# A nanobody against a flavodoxin-like protein from Candidatus Kryptonia

The target was a flavodoxin-like domain-containing protein from Candidatus Kryptonia. The site consisted mainly of two helices, one near each end of the chain, and the C-terminal tail.

Target sequence: MKILLAYFSFTGNTEKVSKLILKCLQESGINCDIFKIEPILKLKYLPWLFLSFIPGLPFPVKNLKLLNLGNYDAIILGSPKWSLSCPPVTYFIRFLKSERLKAKSSLRIFLFITYGGFGEDSYIQKLKKNLEECGFNVPIASKFKRSEIKDGKAIEGINKFCSEILLSLSPSHPNISKS

Starting nanobody: QVQLVESGGGLVQAGGSLRLSCAVSGRITKRYVLGWFRQAPGKEREFVATILPIADPTLYADSVKGRFTISRDTAKNMVFLQMNSLKIEDTALYYCAVIRLENWLNGNLDGPDNYWGQGTQVTVSS

Computed backbone of the complex, before any changes:
Amino acid sequence: MKILLAYFSFTGNTEKVSKLILKCLQESGINCDIFKIEPILKLKYLPWLFLSFIPGLPFPVKNLKLLNLGNYDAIILGSPKWSLSCPPVTYFIRFLKSERLKAKSSLRIFLFITYGGFGEDSYIQKLKKNLEECGFNVPIASKFKRSEIKDGKAIEGINKFCSEILLSLSPSHPNISKS
Amino acid sequence: QVQLVESGGGLVQAGGSLRLSCAVSGRITKRYVLGWFRQAPGKEREFVATILPIADPTLYADSVKGRFTISRDTAKNMVFLQMNSLKIEDTALYYCAVIRLENWLNGNLDGPDNYWGQGTQVTVSS
């Protein structure tokens, strides 16, 4: 069992959630690789805000050639919620789609977003639907509020997300006749 | 080393209830799944119920959902199986198990670092 934890973080909130997920899974002995989604250019707040209003706009990401989707049983994908889209994450999802045939047929994507405002329910459902239209199974999609990440109230919800991932990855019919 | 001792088996009439206990001697870390398995005469060992690490979510075989409940007492280092509405087909030798999470996820129950008890017999009569 090998998991890819891929995330984009601008203000550090998505990175903090990702680190807590990683700690949770590694303490349970699960093999995780980390891929930080890094845009080829480091833009400041206003350019990102402007681009985030363009629906479906991708922004190129470094080091995608280093990823082999065939190595993984699951991907955990983390994104901040922005206005209409997060362009580096859009690019990453297009990469996943382009590499889908190299992925295991059993590959599952576990999705989370970090948010500060409103509209998070519609945003995560659009993101989940986009991944599903690319042919991926997305069993779990979770939301973490920025204020609760900062004050530590999100820890219980992050642990619940990790436990739901383990439950989803458990054998669906563990009728183990040989042991 | 981890050692497991099951208790609470016996003879019970169909529709009755029984509670199995498993005393665990040794340290259980967050790397382990706790579970119950059973083996009927002439059949392969089958999964009954597990508690996964982290937030202790539970998983049940379809044949026992709604009738059986797995639980644990971390302070006493014990695992329990509450069996209600027992059926004749529940007759089996019941095993407590401590399974390395990676082995559980890979379906490798005979792997290293998995621990099994000797089992306790449950017999359901009509």

All structures and outcomes here were computed rather than measured, and real binding may differ.

At the start, the binder's CDR2 laid Leu52, Ile54, Pro57 and Leu59 along the target's C-terminal helix, around Ser163, Leu166 and Leu167. CDR1 met target Ser28 on the N-terminal helix, while Trp104 of CDR3 lay against the tail. Each variant was made from the incumbent, the best design up to that point.

## CDR2 and the C-terminal helix

Relative to the starting design, Ile54→Leu + Pro57→Gly made the predicted interaction stronger. Ile54 had lain against target Cys24, Asn159, Cys162, Ser163 and Leu166, and Pro57 against Ser163. In a shifted pose, Leu54 kept the Cys24 contact, and both new residues made backbone hydrogen bonds with target Ser163. Binder Val33 reached target Leu167, while binder Lys30 lost its hydrogen bond to target Ser28.

Removing proline frees a backbone NH and loosens the loop, which may have helped, although the two replacements were not separated here. Both were carried forward.

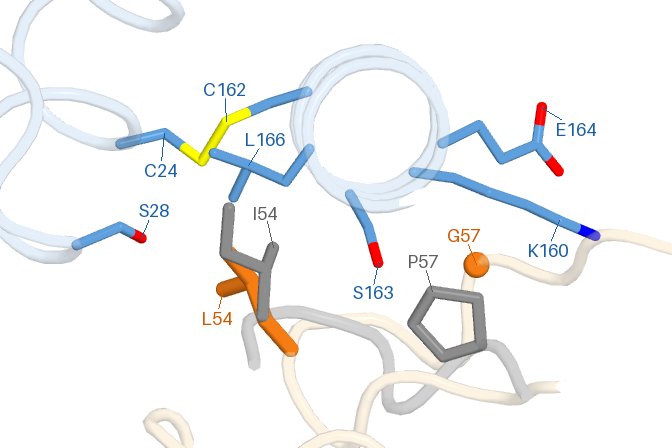
Ile54→Leu + Pro57→Gly, with old side chains in gray, new ones in orange and target residues, including Cys24, Ser163 and Leu166, in blue. The close-ups each come from a single predicted structure, whose polar contacts are dashed; the discussion ignores those that don't recur across predictions.

My read on Ala55→Gly was a probable gain in predicted affinity. The alanine had rested on target Asn159 and Lys160, which glycine only grazed. In exchange, binder Leu52 gained a backbone hydrogen bond to target Ser163, and Leu54 settled against target Glu27 and Ser28. Losing the methyl group perhaps let the neighbouring residues seat better. This variant became the incumbent.

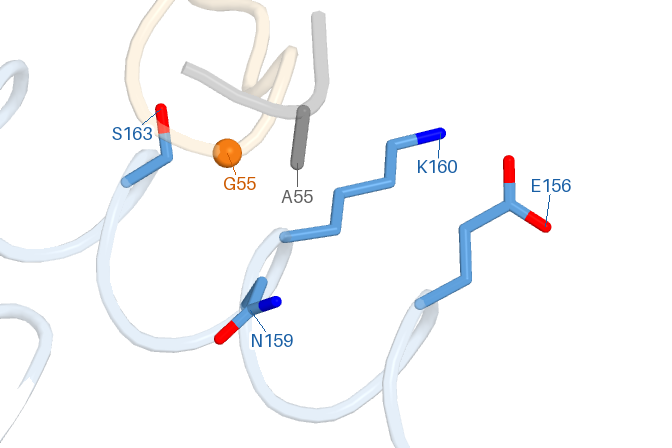
Ala55→Gly beside target Asn159, Lys160 and Ser163.

The binder with Leu52→Met + Thr58→Asn was predicted to underperform the incumbent badly. Methionine still met target Ser163 and Leu167, but lacked leucine's contact with Leu166 and its backbone hydrogen bond to Ser163. Binder Gly57 also lost its bond to that serine, and Leu54 left target Glu27 and Ser28. Position 58 only brushed target Glu164 and Leu167 with either side chain, so I suspected the loss of leucine's branched shape, without being able to clear Asn58.

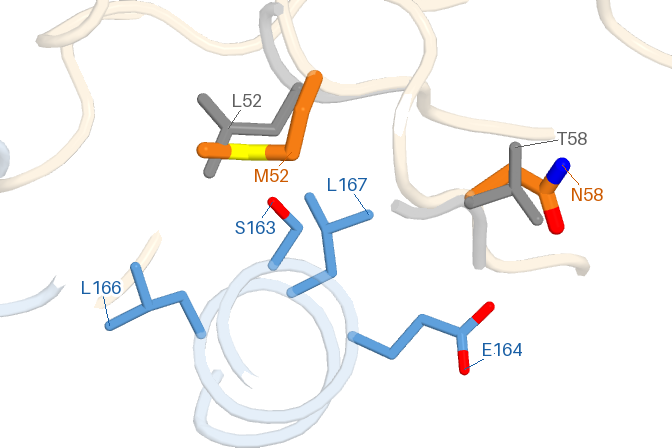
Leu52→Met + Thr58→Asn with target Ser163, Glu164, Leu166 and Leu167.

## CDR1 and the flank of CDR2

Relative to the incumbent, Arg31→Leu made the modelled interaction neither stronger nor weaker. Arginine had skimmed target Glu27, Ser28 and Gly29, and leucine skimmed Glu27 and Ser28. So loose a contact apparently gained little from either charge or hydrophobicity. Arg31 stayed.

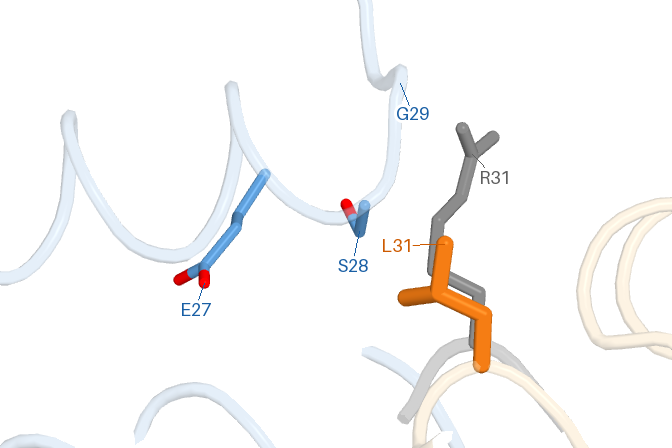
Arg31→Leu near target Glu27, Ser28 and Gly29.

I read Thr58→Phe as a large loss in predicted affinity. Threonine had made only glancing contact with target Glu164 and Leu167, and the variant could not be placed reliably, so the contacts gave no explanation. An aromatic ring may have been too bulky, or the β-branched threonine may have supported the local backbone.

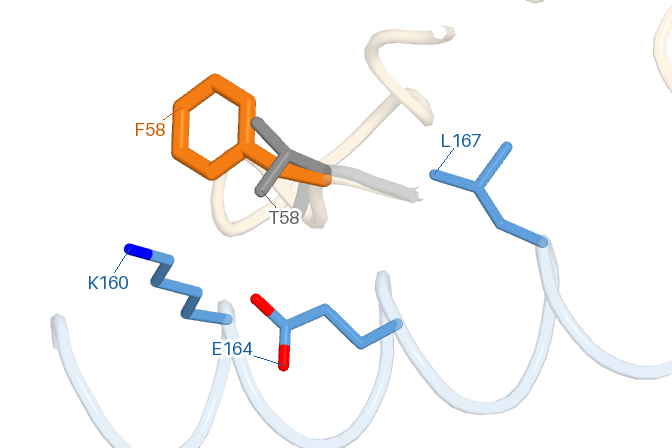
Thr58→Phe laid onto the earlier design's pose, with target Lys160, Glu164 and Leu167.

The binder with Val33→Asn fell far short of the incumbent in computed binding. Valine had made a hydrophobic contact with target Leu167, and with asparagine no dependable pose emerged. An amide is costly to bury against a leucine, which offers its side chain no hydrogen-bonding partner, and that seemed the likely cause.

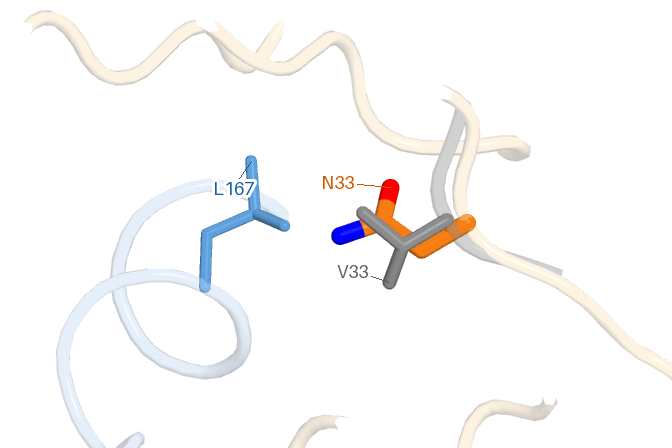
Val33→Asn laid onto the earlier design's pose, beside target Leu167.

## The loops across the helices and tail

Compared with the incumbent, Gly57→Asn + Gly107→Ser made the predicted interaction much weaker. Gly57 had bonded through its backbone to target Ser163, while Gly107 in CDR3 sat at the fringe of target Pro171 and Ser172. The variant had no trustworthy pose. Either glycine might have allowed a turn that a side chain disfavoured.

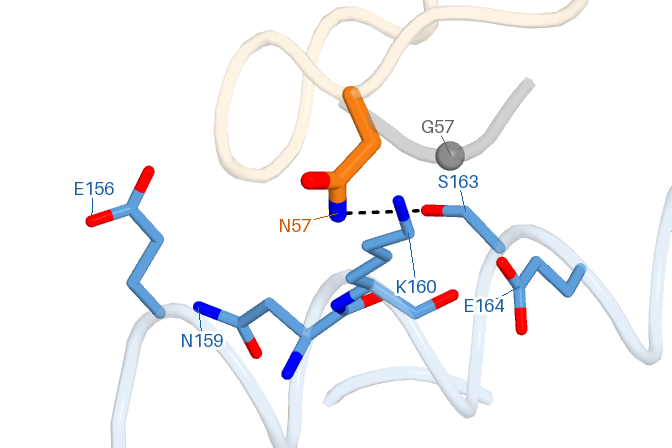
Gly57→Asn with target Lys160, Ser163 and Glu164.

For Val33→Ala + Leu101→Phe, my read was a steep drop in expected affinity. Val33 had leaned on target Leu167 and Leu101 on target Ser28, and the new complex was too uncertain to interpret. Alanine may have left a gap, phenylalanine may have crowded the helix, or both.

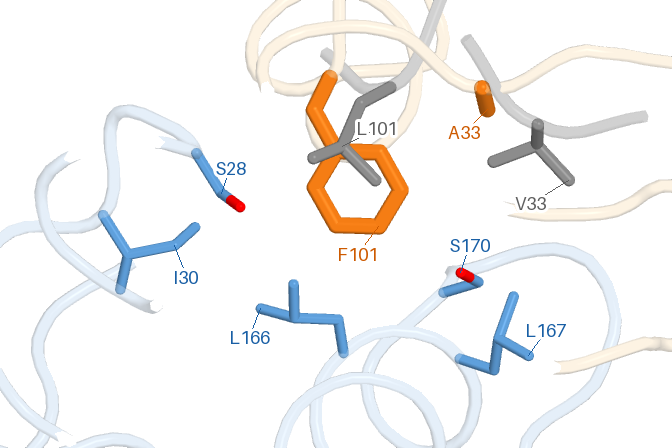
Val33→Ala + Leu101→Phe among target Ser28, Ile30, Leu166 and Leu167.

The binder with Leu54→Asn + Leu105→Val was predicted to trail the incumbent by a wide margin. Leu54 had lain against target Glu27 and Ser28 while bonding to Ser163, and Leu105 had nestled against target Ile30 and Leu169. No reliable arrangement was found for the variant. Making one leucine polar and shortening the other plausibly weakened the packing, in shares I could not assign.

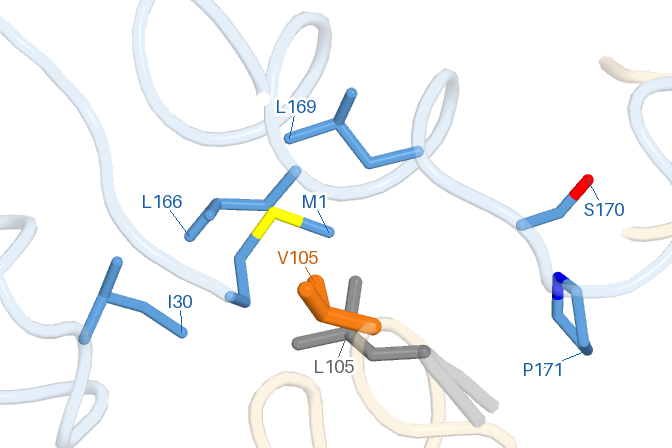
Leu105→Val with target Met1, Ile30 and Leu169.

Relative to the incumbent, Leu54→Ile made the computed interaction far weaker. This restored the starting residue, now alongside Gly55 and Gly57. Isoleucine kept the backbone bond to target Ser163 but lay against Cys24 and Asn159 instead of Glu27 and Ser28. The pose shifted, taking binder Val33 off target Leu167 and breaking the bond from binder Leu52 to Ser163.

A new salt bridge from binder Lys30 to target Glu27 and framework contacts with target Ile176 did not compensate. Because the two side chains are isomers, I inferred that the position of the branch mattered in this loop.

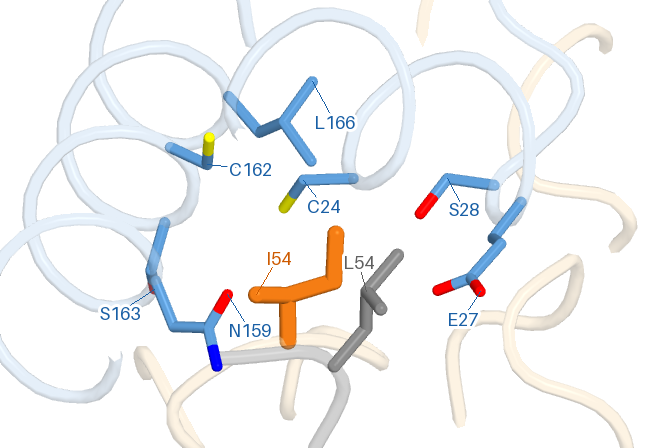
Leu54→Ile among target Cys24, Glu27, Ser28, Asn159 and Ser163.

My read on Gly57→Asn + Leu109→Gly was a heavy loss in modelled affinity. Gly57 had hydrogen-bonded to target Ser163, whereas Leu109 had scarcely reached target Ser172. The variant gave no credible pose. Asn57 had now appeared in two poor variants, which made it a suspect, though it was never tested alone.

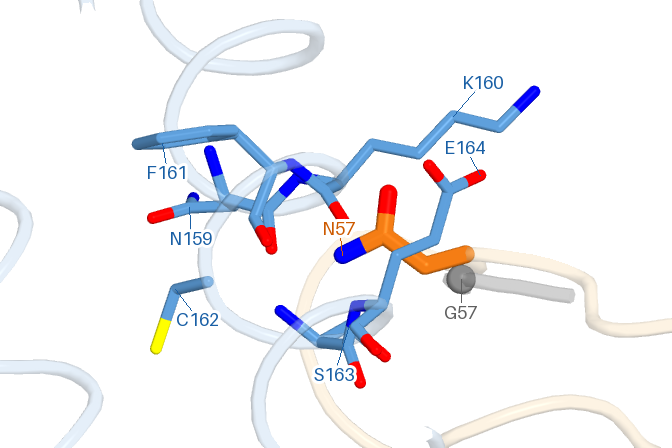
Gly57→Asn laid onto the earlier design's pose, along target Asn159 to Glu164.

The binder with Leu52→Gly + Asp56→Ser was expected to bind far less well than the incumbent. Leu52 had covered target Ser163, Leu166 and Leu167, and glycine hardly touched that surface. Ser56 engaged more than aspartate had, resting on target Lys160 and making a backbone bond to Ser163. Binder Leu54, however, moved toward target Asn159 and lost its hold on Glu27, Ser28 and Ser163. The new contacts probably could not replace a buried leucine.

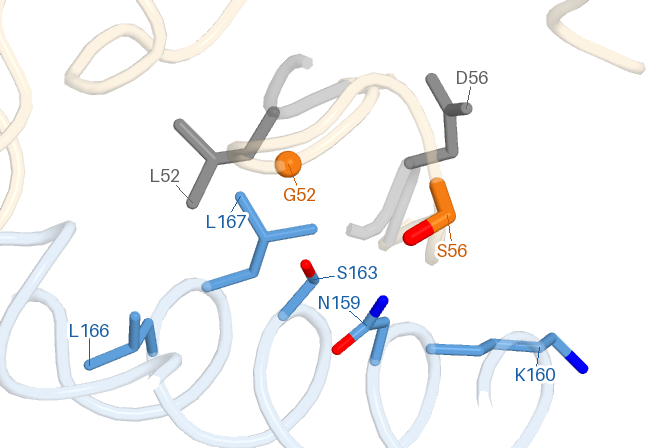
Leu52→Gly + Asp56→Ser with target Lys160, Ser163, Leu166 and Leu167.

Against the incumbent, Gly57→Arg + Asn106→Leu made the predicted interaction much weaker. The binder took a different pose altogether. Position 57 gave up its bond to target Ser163 and merely grazed target Phe50. Position 106, formerly in faint contact with target Pro171, now lay against target Thr11 and Trp82 with a backbone bond to Arg146. I took this as a sign that the original fit had been disrupted, and put little weight on the new site.

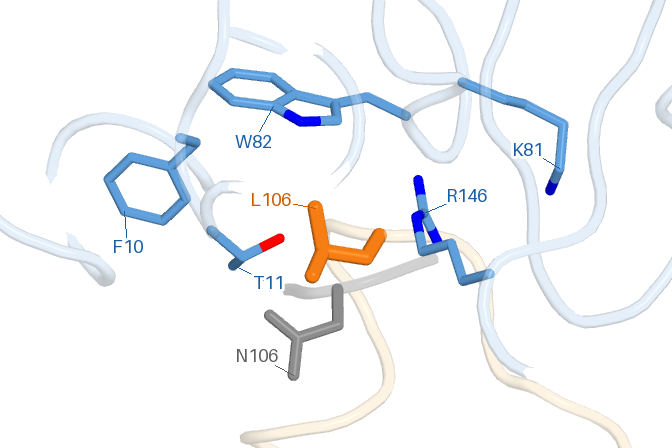
Asn106→Leu, with the old binder laid onto the new pose, near target Thr11, Trp82 and Arg146.

## The CDR2 turn and the edge of CDR3

I read Pro53→Val + Asp110→Asn as a probable gain in computed affinity. Position 53 had no consistent target contact before or after, and position 110 went from none to a light touch on target Ser177. The gains lay elsewhere: binder Lys30 formed a salt bridge with target Glu27, Thr58 a backbone bond with target Glu164, and Leu109 a contact with target Pro174. Binder Leu52 lost its backbone bond to target Ser163, so that bond was evidently dispensable.

Releasing the proline or removing a negative charge may have let the loops settle, but neither could be credited alone. Both replacements entered the incumbent.

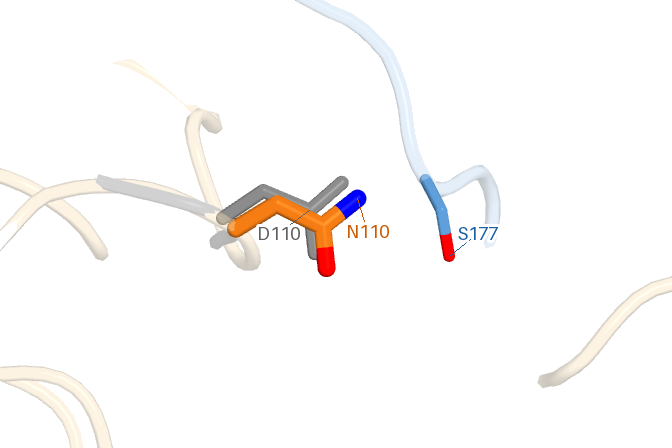
Asp110→Asn near target Ser177.

The binder with Gly55→Asn was predicted to underperform this new incumbent severely. Glycine had only skirted target Asn159, Lys160 and Ser163. Asparagine pressed on Asn159, but binder Leu54 lost its contact with target Cys24 and its bond to Ser163, and the Lys30 salt bridge disappeared. As with alanine, a side chain here seemed to win a local contact at its neighbours' expense. Gly55 stayed.

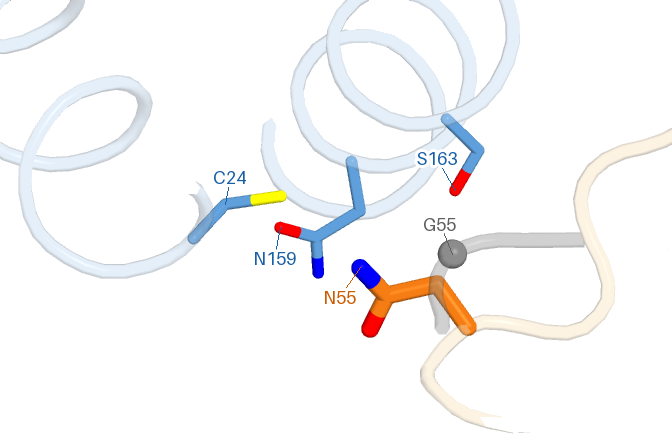
Gly55→Asn with target Cys24, Asn159 and Ser163.

## The whole interface

The best design carried Pro53→Val + Ile54→Leu + Ala55→Gly + Pro57→Gly + Asp110→Asn. It was predicted to bind far better than the starting nanobody, with a confidently modelled interface.

Final sequence: QVQLVESGGGLVQAGGSLRLSCAVSGRITKRYVLGWFRQAPGKEREFVATILVLGDGTLYADSVKGRFTISRDTAKNMVFLQMNSLKIEDTALYYCAVIRLENWLNGNLNGPDNYWGQGTQVTVSS

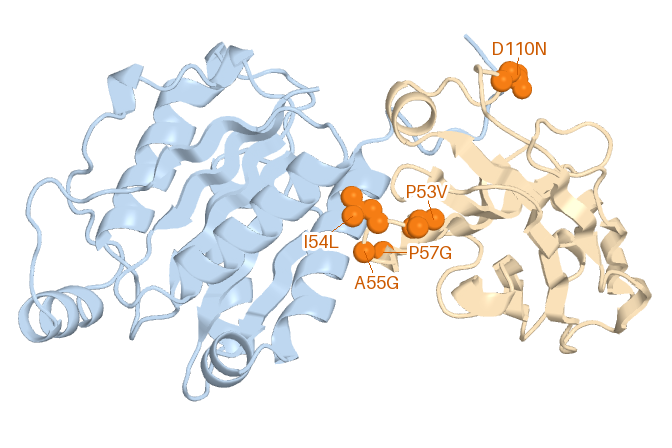
The final complex, with the target in pale blue, the binder in pale orange and side chains that differ from the start as orange spheres.

The predictions favoured a CDR2 whose backbone lay close to the target's C-terminal helix, with Leu54 and Gly57 bonding to target Ser163 and Thr58 to target Glu164. Glycine was the preferred residue at binder positions 55 and 57. Around them, branched aliphatic side chains did the packing: Leu54 on target Cys24, Glu27 and Ser28, Leu52 on target Leu166 and Leu167, and Val33 on Leu167. Val53 and Asn110 were favoured as a pair, apparently indirectly.

The binder's Lys30 paired with target Glu27, Leu101 met target Ser28, Trp104 held target Leu167 and Ser170, and Leu105 covered target Met1, Ile30 and Leu169, though none of these was tested alone. Binder position 31 tolerated leucine. The clearest things to avoid were a side chain at 55, isoleucine at 54, a polar amide at 33 and an aromatic ring at 58. Paired replacements also argued, less directly, against giving up Leu52 or Gly57.